Antibody Fv recognition of a thioredoxin-dependent peroxiredoxin

The target is a thioredoxin-dependent peroxiredoxin from Micrococcaceae.

Target sequence: MGSLIPAVSLPNQFGEPVSLEGIGAARAFVVFYPFAFSRVCTGELAALERMRPTLEASGVSLHGISVDHKHALRAYATEQGIGFDLLADFWPHGEVARAFGCFDEDHGRALRSTFLLAGGEVVDHFSSGIGEPRSGQDYLDAVARLSP

Starting Fv, with VH and VL each numbered sequentially: VH: DVQLQESGPSLVKPSQTLSLTCSVTGDSITSGSWSWIRKFPGNRLEYMGYVGRKGFKFYNPSLKSRISITRDTSKNQYYLDLNSVTTEDTATYYCANLRLDYWGQGTLVTVSA VL: DIVLTQSPATLSVTPGNSVSLSCRASQSTIIYIHWYQQKSHESPRLLIKANSERMSGIPSRFSGSGSGTDFTLSINSVETEDFGMYFCQQRNVLLATFGGGTKLEIK

In silico complex, binder last:
């Protein structure tokens, strides 16, 4: 039974490797966003942190992914009070975003795409335009479809 | 254990909708995720999309405006609908599981006036 | 979009000789390559998954190798039953793509 999730690890903001195949075997949101410290991302990730206890109570972990280096992500997580992993898709630049089909080659950054992973496959996916935050309700709705 | 079998018309006229059925045996359709693939004359394979076990649907962007994949859990079947076909849609159509390790035998669909 | 280029398009071989079939990805990829065999009037059969993992029931003369952009299916001592089409396939988490195929035929 092969996983459809890449067999790759990315460092989180602390430099700890996080296996994408490993989190995809369980239940996990992978939240791609363009850059730390941008206007829209700042609001989105802070809102996700407020939702995190609810999502984790449903057995779903959160993982943000951007092309920022882990040191920038550490500063960002500290400033915004983010308690979930922010993964550095820094080098090769955007390699994981490309594997998910959500890398913007013209601007060198991830699109605003969220994937819900379970059992080694994508079980939900939603996105927003580059200037528009994703809806918190979309996260809750995706979890509700997984939870009987 | 899992077996898949395609059924549907072998001839479809241009501008019509190509509709195929995949019957799944040996497992419940709700326990897996199910794909459609086609092979054109000249041996080019194209992944068309899938329907996931919780109802999530993915369609190849090259087909997005024309394709629909649905399922009927009471019949243990899933379906392909491809709208507005042209002769370029002539191909052998396969159903398969998501990971592409179980395939149906394929059914040739010719699009011709 | 990742494009898989298989070469050669046709490979003529005398049974008993060994061959290598090439699959090249248009971008460096962290995604696995899978290899399929398709004989006339049959559906594709998965031979090798995840670059090198041979499927149950597949003869040991088949092996897969490679990483990055360059992948190879090797068939040591080709048998007459091995003639047919061979496809490589990769997938981002949603979209599968296939190479154009290599036809393995008797010399």
């Amino acid at each position: 039974m092969g996983s459809l999730i890449p067999a790759v690890s990315l460092p989180n903001q602390f430099g700890e490797p996080v296996s994408l195949e490993g989190i995809g075997a369980a239940r996990a949101f992978v939240v791609f966003y363009p850059f730390a410290f941008s206007r829209v991302c700042t609001g989105e990730l802070a809102a996700l942190e407020r939702m995190r206890p609810t999502l984790e109570a449903s057995g779903v972990s959160l993982h943000g992914i951007s092309v920022d280096h882990k040191h920038a992500l550490r500063a960002y997580a500290t400033e915004q009070g983010i308690g979930f992993d922010l993964l550095a898709d820094f080098w090769p630049h955007g390699e994981v975003a490309r594997a998910f089909g959500c890398f913007d080659e013209d601007h060198g950054r991830a699109l605003r795409s969220t994937f819900l992973l379970a059992g080694g496959e994508v079980v939900d996916h939603f996105s927003s335009g580059i200037g528009e935050p994703r809806s918190g309700q979309d996260y809750l709705d995706a979890v509700a479809r997984l939870s009987p | 254990d899992v077996q898949l079998q395609e059924s549907g018309p072998s001839l479809v006229k241009p501008s019509q909708t190509l509709s195929l059925t995949c019957s799944v045996t040996g497992d419940s359709i709700t326990s897996g995720s199910w794909s459609w693939i086609r092979k054109f004359p000249g041996n080019r394979l194209e992944y068309m999309g899938y329907v996931g076990r919780k109802g999530f649907k993915f369609y190849n962007p090259s087909l997005k405006s024309r394709i629909s994949i649905t399922r009927d859990t009471s019949k243990n079947q899933y379906y392909l609908d491809l709208n507005s076909v042209t002769t370029e849609d002539t191909a052998t159509y396969y159903c398969a599981n998501l990971r592409l390790d179980y395939w149906g035998q394929g059914t040739l669909v010719t699009v011709s006036a | 979009d990742i494009v898989l280029t298989q070469s050669p398009a046709t490979l003529s071989v005398t049974p008993g000789n060994s061959v290598s079939l090439s699959c090249r990805a248009s971008q460096s990829t962290i995604i696995y390559i899978h290899w399929y065999q398709q004989k006339s009037h049959e559906s594709p059969r998965l031979l090798i998954k995840a670059n090198s993992e041979r499927m149950s029931g597949i003869p040991s003369r088949f092996s897969g190798s490679g990483s990055g952009t360059d992948f190879t299916l090797s068939i040591n001592s080709v048998e007459t039953e091995d003639f047919g089409m061979y496809f490589c396939q990769q997938r981002n988490v949603l979209l599968a793509t296939f190479g154009g195929g290599t036809k393995l035929e008797i010399k």

All structures and binding outcomes here are computed predictions, and none has been tested by experiment.

1. Under VH F56L, VL I30L and VL R91P together, the predicted interface becomes far weaker. In the starting design, VH F56 in CDR-H2 lies along the target strand from V122 to H125. VL I30 in CDR-L1 nestles against target P6, V8, E95 and A99, and VL R91 in CDR-L3 rests on target L4. The candidate has no reliable pose, so its contacts cannot be read. Removing an aromatic face, reshaping an aliphatic side chain or constraining a loop could each be costly, but no single edit can be blamed. The starting design is retained.

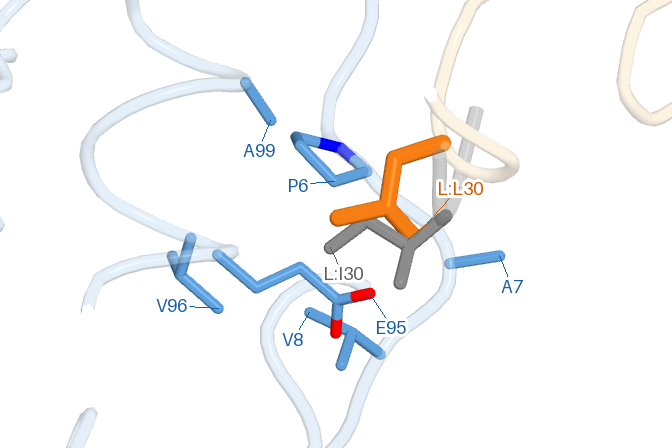
VL I30L beside target P6, V8, E95 and A99, with the old side chain gray, the new one orange and target residues blue. Only one of the repeated predictions is pictured each time, with dashes for its possible hydrogen bonds; the text follows the consensus of the predictions, so the two can differ.

2. In the VL I31L variant, the modelled interaction with the target is strengthened. This CDR-L1 position touches A99, on a target helix, both before and after the edit. Leucine is as large as isoleucine but branches one carbon farther from the backbone, and either is a reasonable nonpolar partner for an alanine methyl group. The unchanged contact does not explain the gain. This candidate becomes the best design so far.

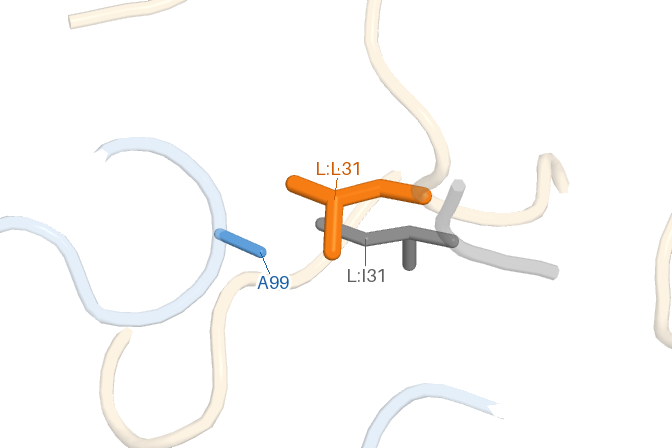
VL I31L beside target A99.

3. Predicted binding after VH R53K, VL I33T and VL M55V is improved. VH R53 in CDR-H2 lies against target E121, forms a salt bridge with it and hydrogen-bonds to the backbone of target A118. Lysine keeps the charge but only grazes E121, and VH R99 also loses its hydrogen bond to the backbone of target G119. Neither VL position, 33 in CDR-L1 or 55 in CDR-L2, makes a lasting target contact before or after. The contacts do not account for the improvement, and no edit can be credited alone, although the VH R53 salt bridge appears dispensable in this setting. All three edits are carried forward.

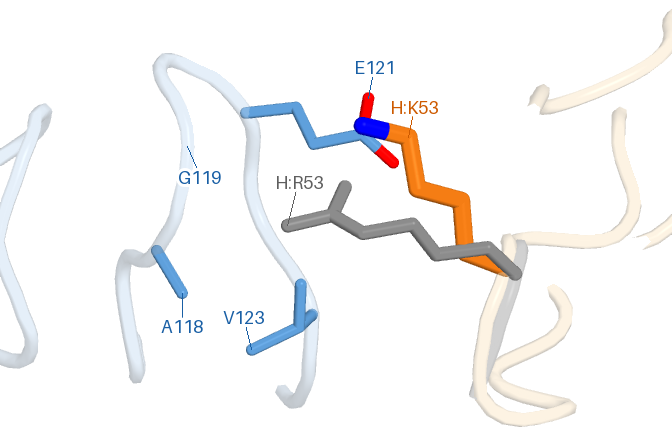
VH R53K near target A118, G119 and E121.

4. With VH Y50E, VH L98W and VL V93Y, predicted binding weakens sharply. In the best design so far, VH Y50 in CDR-H2 hydrogen-bonds to the backbone of target V122, and VH L98 in CDR-H3 fits against target L4 and E121. VL V93 in CDR-L3 touches target I5, F100, F115 and V122 and shares a backbone hydrogen bond with A99. No dependable pose emerges for the candidate. Two large rings may crowd the interface, and the glutamate may be unwelcome near target E121, but these effects cannot be separated. None of the edits is kept.

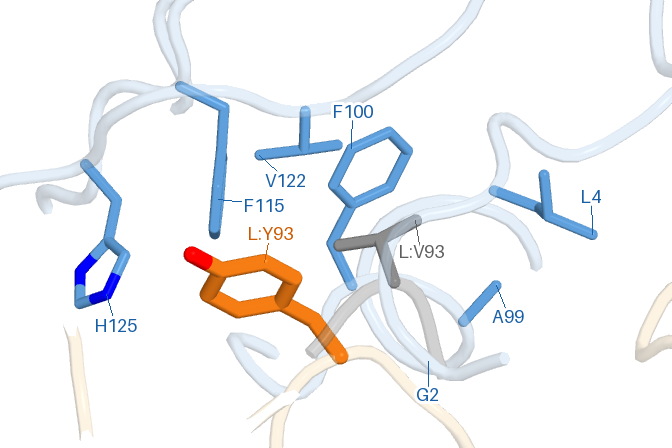
VL V93Y among target L4, A99, F100, F115 and V122.

5. Upon VH D101E, the complex is predicted to form about as readily as before. The edit lengthens an acidic CDR-H3 side chain by one methylene, and neither version holds a steady contact with the target. Nearby, VH R99 gains a hydrogen bond to the backbone of target G120, without evident benefit. Aspartate stays.

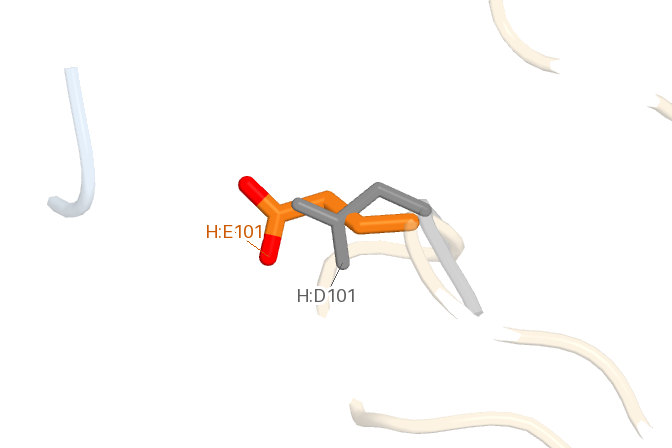
VH D101E, with no target residue close enough to be drawn.

6. Under VH S33R, the computed interface becomes much weaker. The serine in CDR-H1 hydrogen-bonds to target E121, and arginine replaces that bond with a salt bridge. VL V93 also picks up target P6. However, VH Y50 loses its bond to the target V122 backbone, and VH L98 loses contact with E121. The likely reading is that a long side chain displaces its neighbours in a space suited to a short one, so that complementary charge does not repay the poorer fit. The edit is discarded.

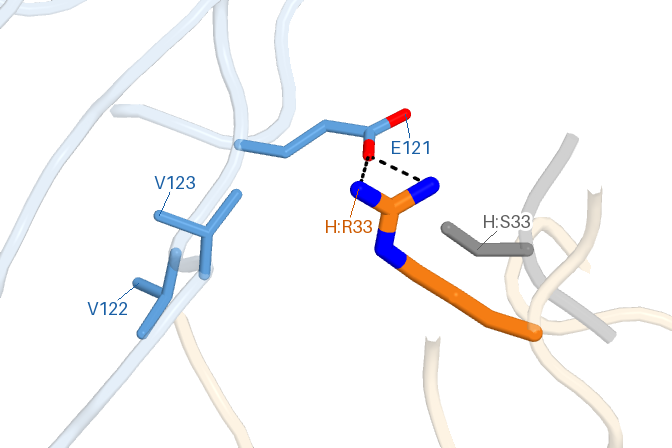
VH S33R beside target E121, V122 and V123.

7. In the VL L31I variant, the predicted interaction is preserved. The edit restores the starting residue, and contact with target A99 persists. The advantage of leucine in candidate 2 thus does not reappear now that the edits of candidate 3 are present. Any preference between the two isomers seems modest or dependent on context. The best design so far keeps leucine.

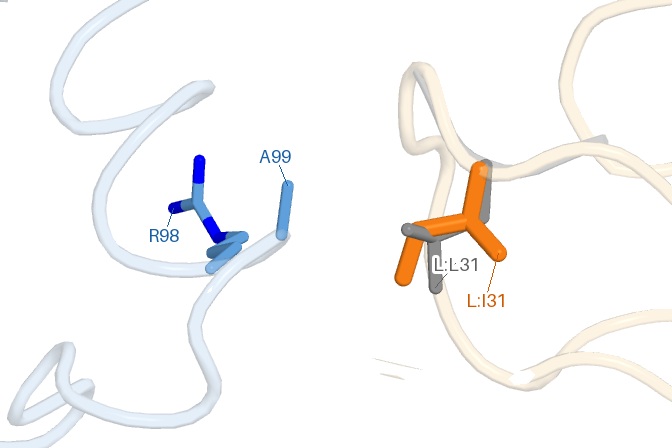
VL L31I beside target R98 and A99.

8. Predicted binding after VH Y50V is reduced. Tyrosine reaches the backbone of target V122 with its hydroxyl group, whereas valine is short, has no polar side-chain group and makes no stable target contact. The surroundings shift as well: VH R99 takes up contact with target L4 as VL R91 gives it up, and VL V93 exchanges target F115 for P6. These changes apparently fail to replace the hydrogen bond to the target strand. Tyrosine is retained.

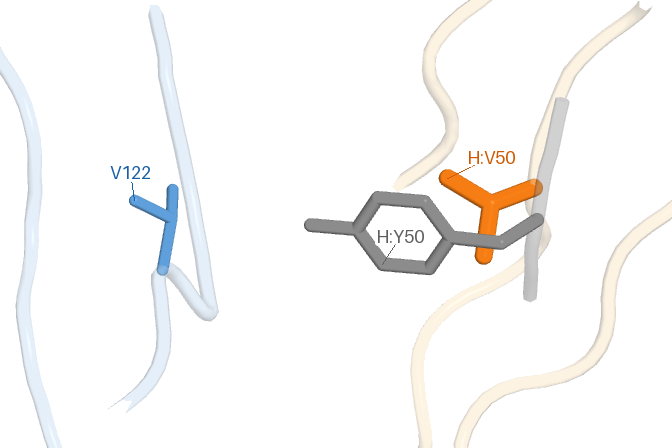
VH Y50V beside target V122.

9. With VL K49R, modelled binding holds steady. This framework lysine touches target M1, while arginine, despite its like charge, makes no sustained contact. VH R99 also lets go of M1. Since both contacts vanish without clear cost, the first residue of the target probably contributes little. The edit is not adopted.

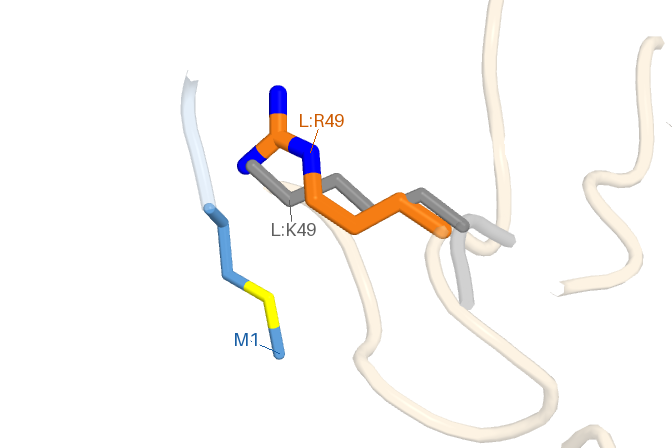
VL K49R near target M1.

10. Upon VL S28Y, the complex is expected to form about as readily as with the best design so far. The CDR-L1 serine has no steady partner on the target. Tyrosine reaches far enough to lie against E95, on the target helix, and hydrogen-bond to it. A polar contact at the rim must compete with water, which may be why the added interaction brings no clear return. Serine remains.

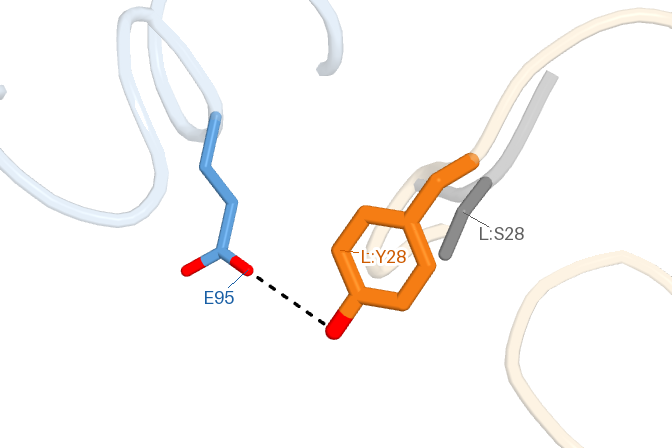
VL S28Y beside target E95.

11. Under VL I30K, the predicted interface becomes far weaker. Isoleucine sits where target loop residues P6 and V8 meet helix residues E95 and A99, and the lysine candidate yields no trustworthy pose. Although E95 offers an opposite charge, the rest of this patch is nonpolar and probably needs a compact hydrophobic partner. Candidate 1 also changes this position, but its other edits leave open whether leucine alone is tolerated. Isoleucine is kept.

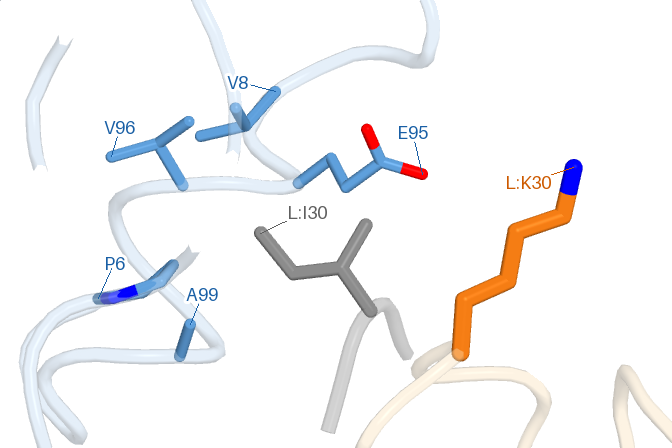
VL I30K, laid onto the pose of the earlier design, near target P6, V8, E95 and A99.

12. In the VL L94F variant, the computed interaction is weakened. The CDR-L3 leucine contacts F115, V122 and H125 on the target strands, and phenylalanine keeps only the first two. VL Y32 gains contact with target A7, but VL L31 leaves target A99, and two hydrogen bonds disappear: VH Y50 to the target V122 backbone and VL Q27 to target R98. Such scattered changes suggest that the larger, rigid ring alters how the whole Fv is seated. The edit is dropped.

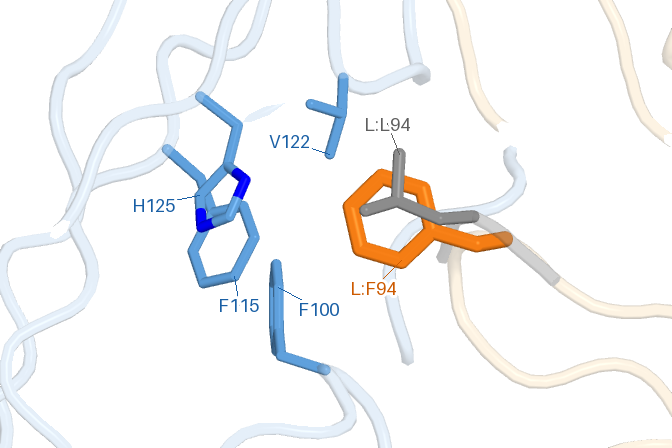
VL L94F among target F100, F115, V122 and H125.

13. Predicted binding after VH L98F is greatly reduced. Leucine touches both target L4 and E121, whereas phenylalanine touches only L4. VH R99 loses target M1, and the bond from VH Y50 to the target V122 backbone breaks again. The site appears too confined for an aromatic ring. That inference also fits candidate 4, although the tryptophan there is not tested alone. Leucine stays.

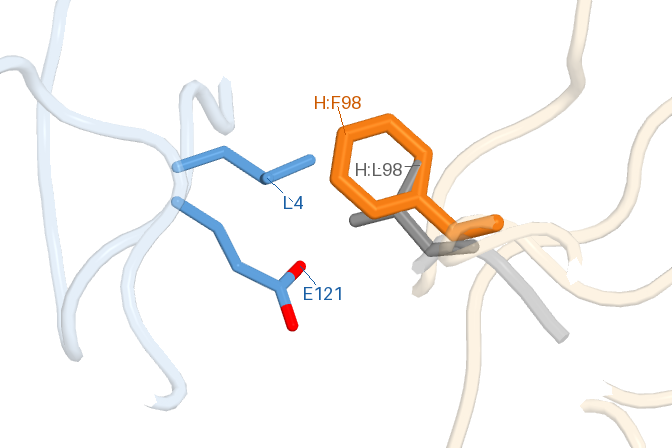
VH L98F beside target L4 and E121.

14. With VL V93P, predicted binding improves. Of the valine contacts with target I5, F100, F115 and V122, proline retains only F100, and the backbone hydrogen bond to target A99 is lost. Elsewhere, VH R99 settles against target L4 and VL Q27 against target R98. Proline restricts the backbone and may hold CDR-L3 in a favorable shape while its ring meets F100, though the contacts alone do not establish this. The edit is carried forward.

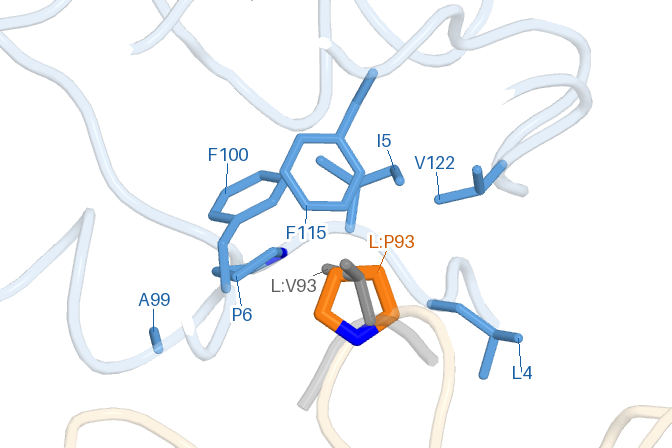
VL V93P among target I5, A99, F100, F115 and V122.

Candidate 14 is the best design overall. It carries VH R53K and VL I31L, I33T, M55V and V93P, has a confidently modelled interface, and is predicted to bind far better than the starting Fv.

Final sequence: VH: DVQLQESGPSLVKPSQTLSLTCSVTGDSITSGSWSWIRKFPGNRLEYMGYVGKKGFKFYNPSLKSRISITRDTSKNQYYLDLNSVTTEDTATYYCANLRLDYWGQGTLVTVSA VL: DIVLTQSPATLSVTPGNSVSLSCRASQSTILYTHWYQQKSHESPRLLIKANSERVSGIPSRFSGSGSGTDFTLSINSVETEDFGMYFCQQRNPLLATFGGGTKLEIK

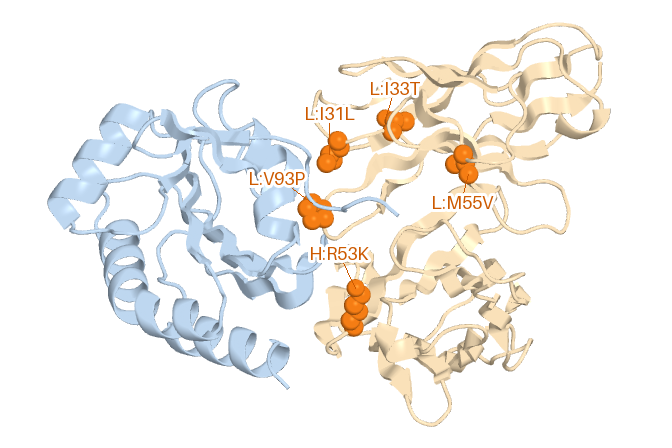
The whole final complex, with the target pale blue, the binder pale orange and side chains that differ from the start shown as orange spheres.

On the target strand around E121 and V122, the predictions favor a small hydrogen-bonding residue at VH 33, a tyrosine at VH 50 that reaches the backbone, and leucine at VH 98. The VH Y50 bond is missing from every weaker candidate whose contacts can be read. VH R99 supplies a salt bridge to target E121 and VH F56 covers target V122 to H125, though neither is tested by a single edit.

On the VL side, the predictions favor compact nonpolar side chains: isoleucine at 30 between the target loop and helix, leucine or isoleucine at 31 against target A99, proline at 93 against target F100, and leucine at 94 against target F115, V122 and H125. They disfavor lysine at VL 30, arginine at VH 33, valine at VH 50, and phenylalanine at VH 98 or VL 94. Extra polar contacts bring no evident gain, and in these models the target rewards a close fit that leaves neighbouring interactions in place.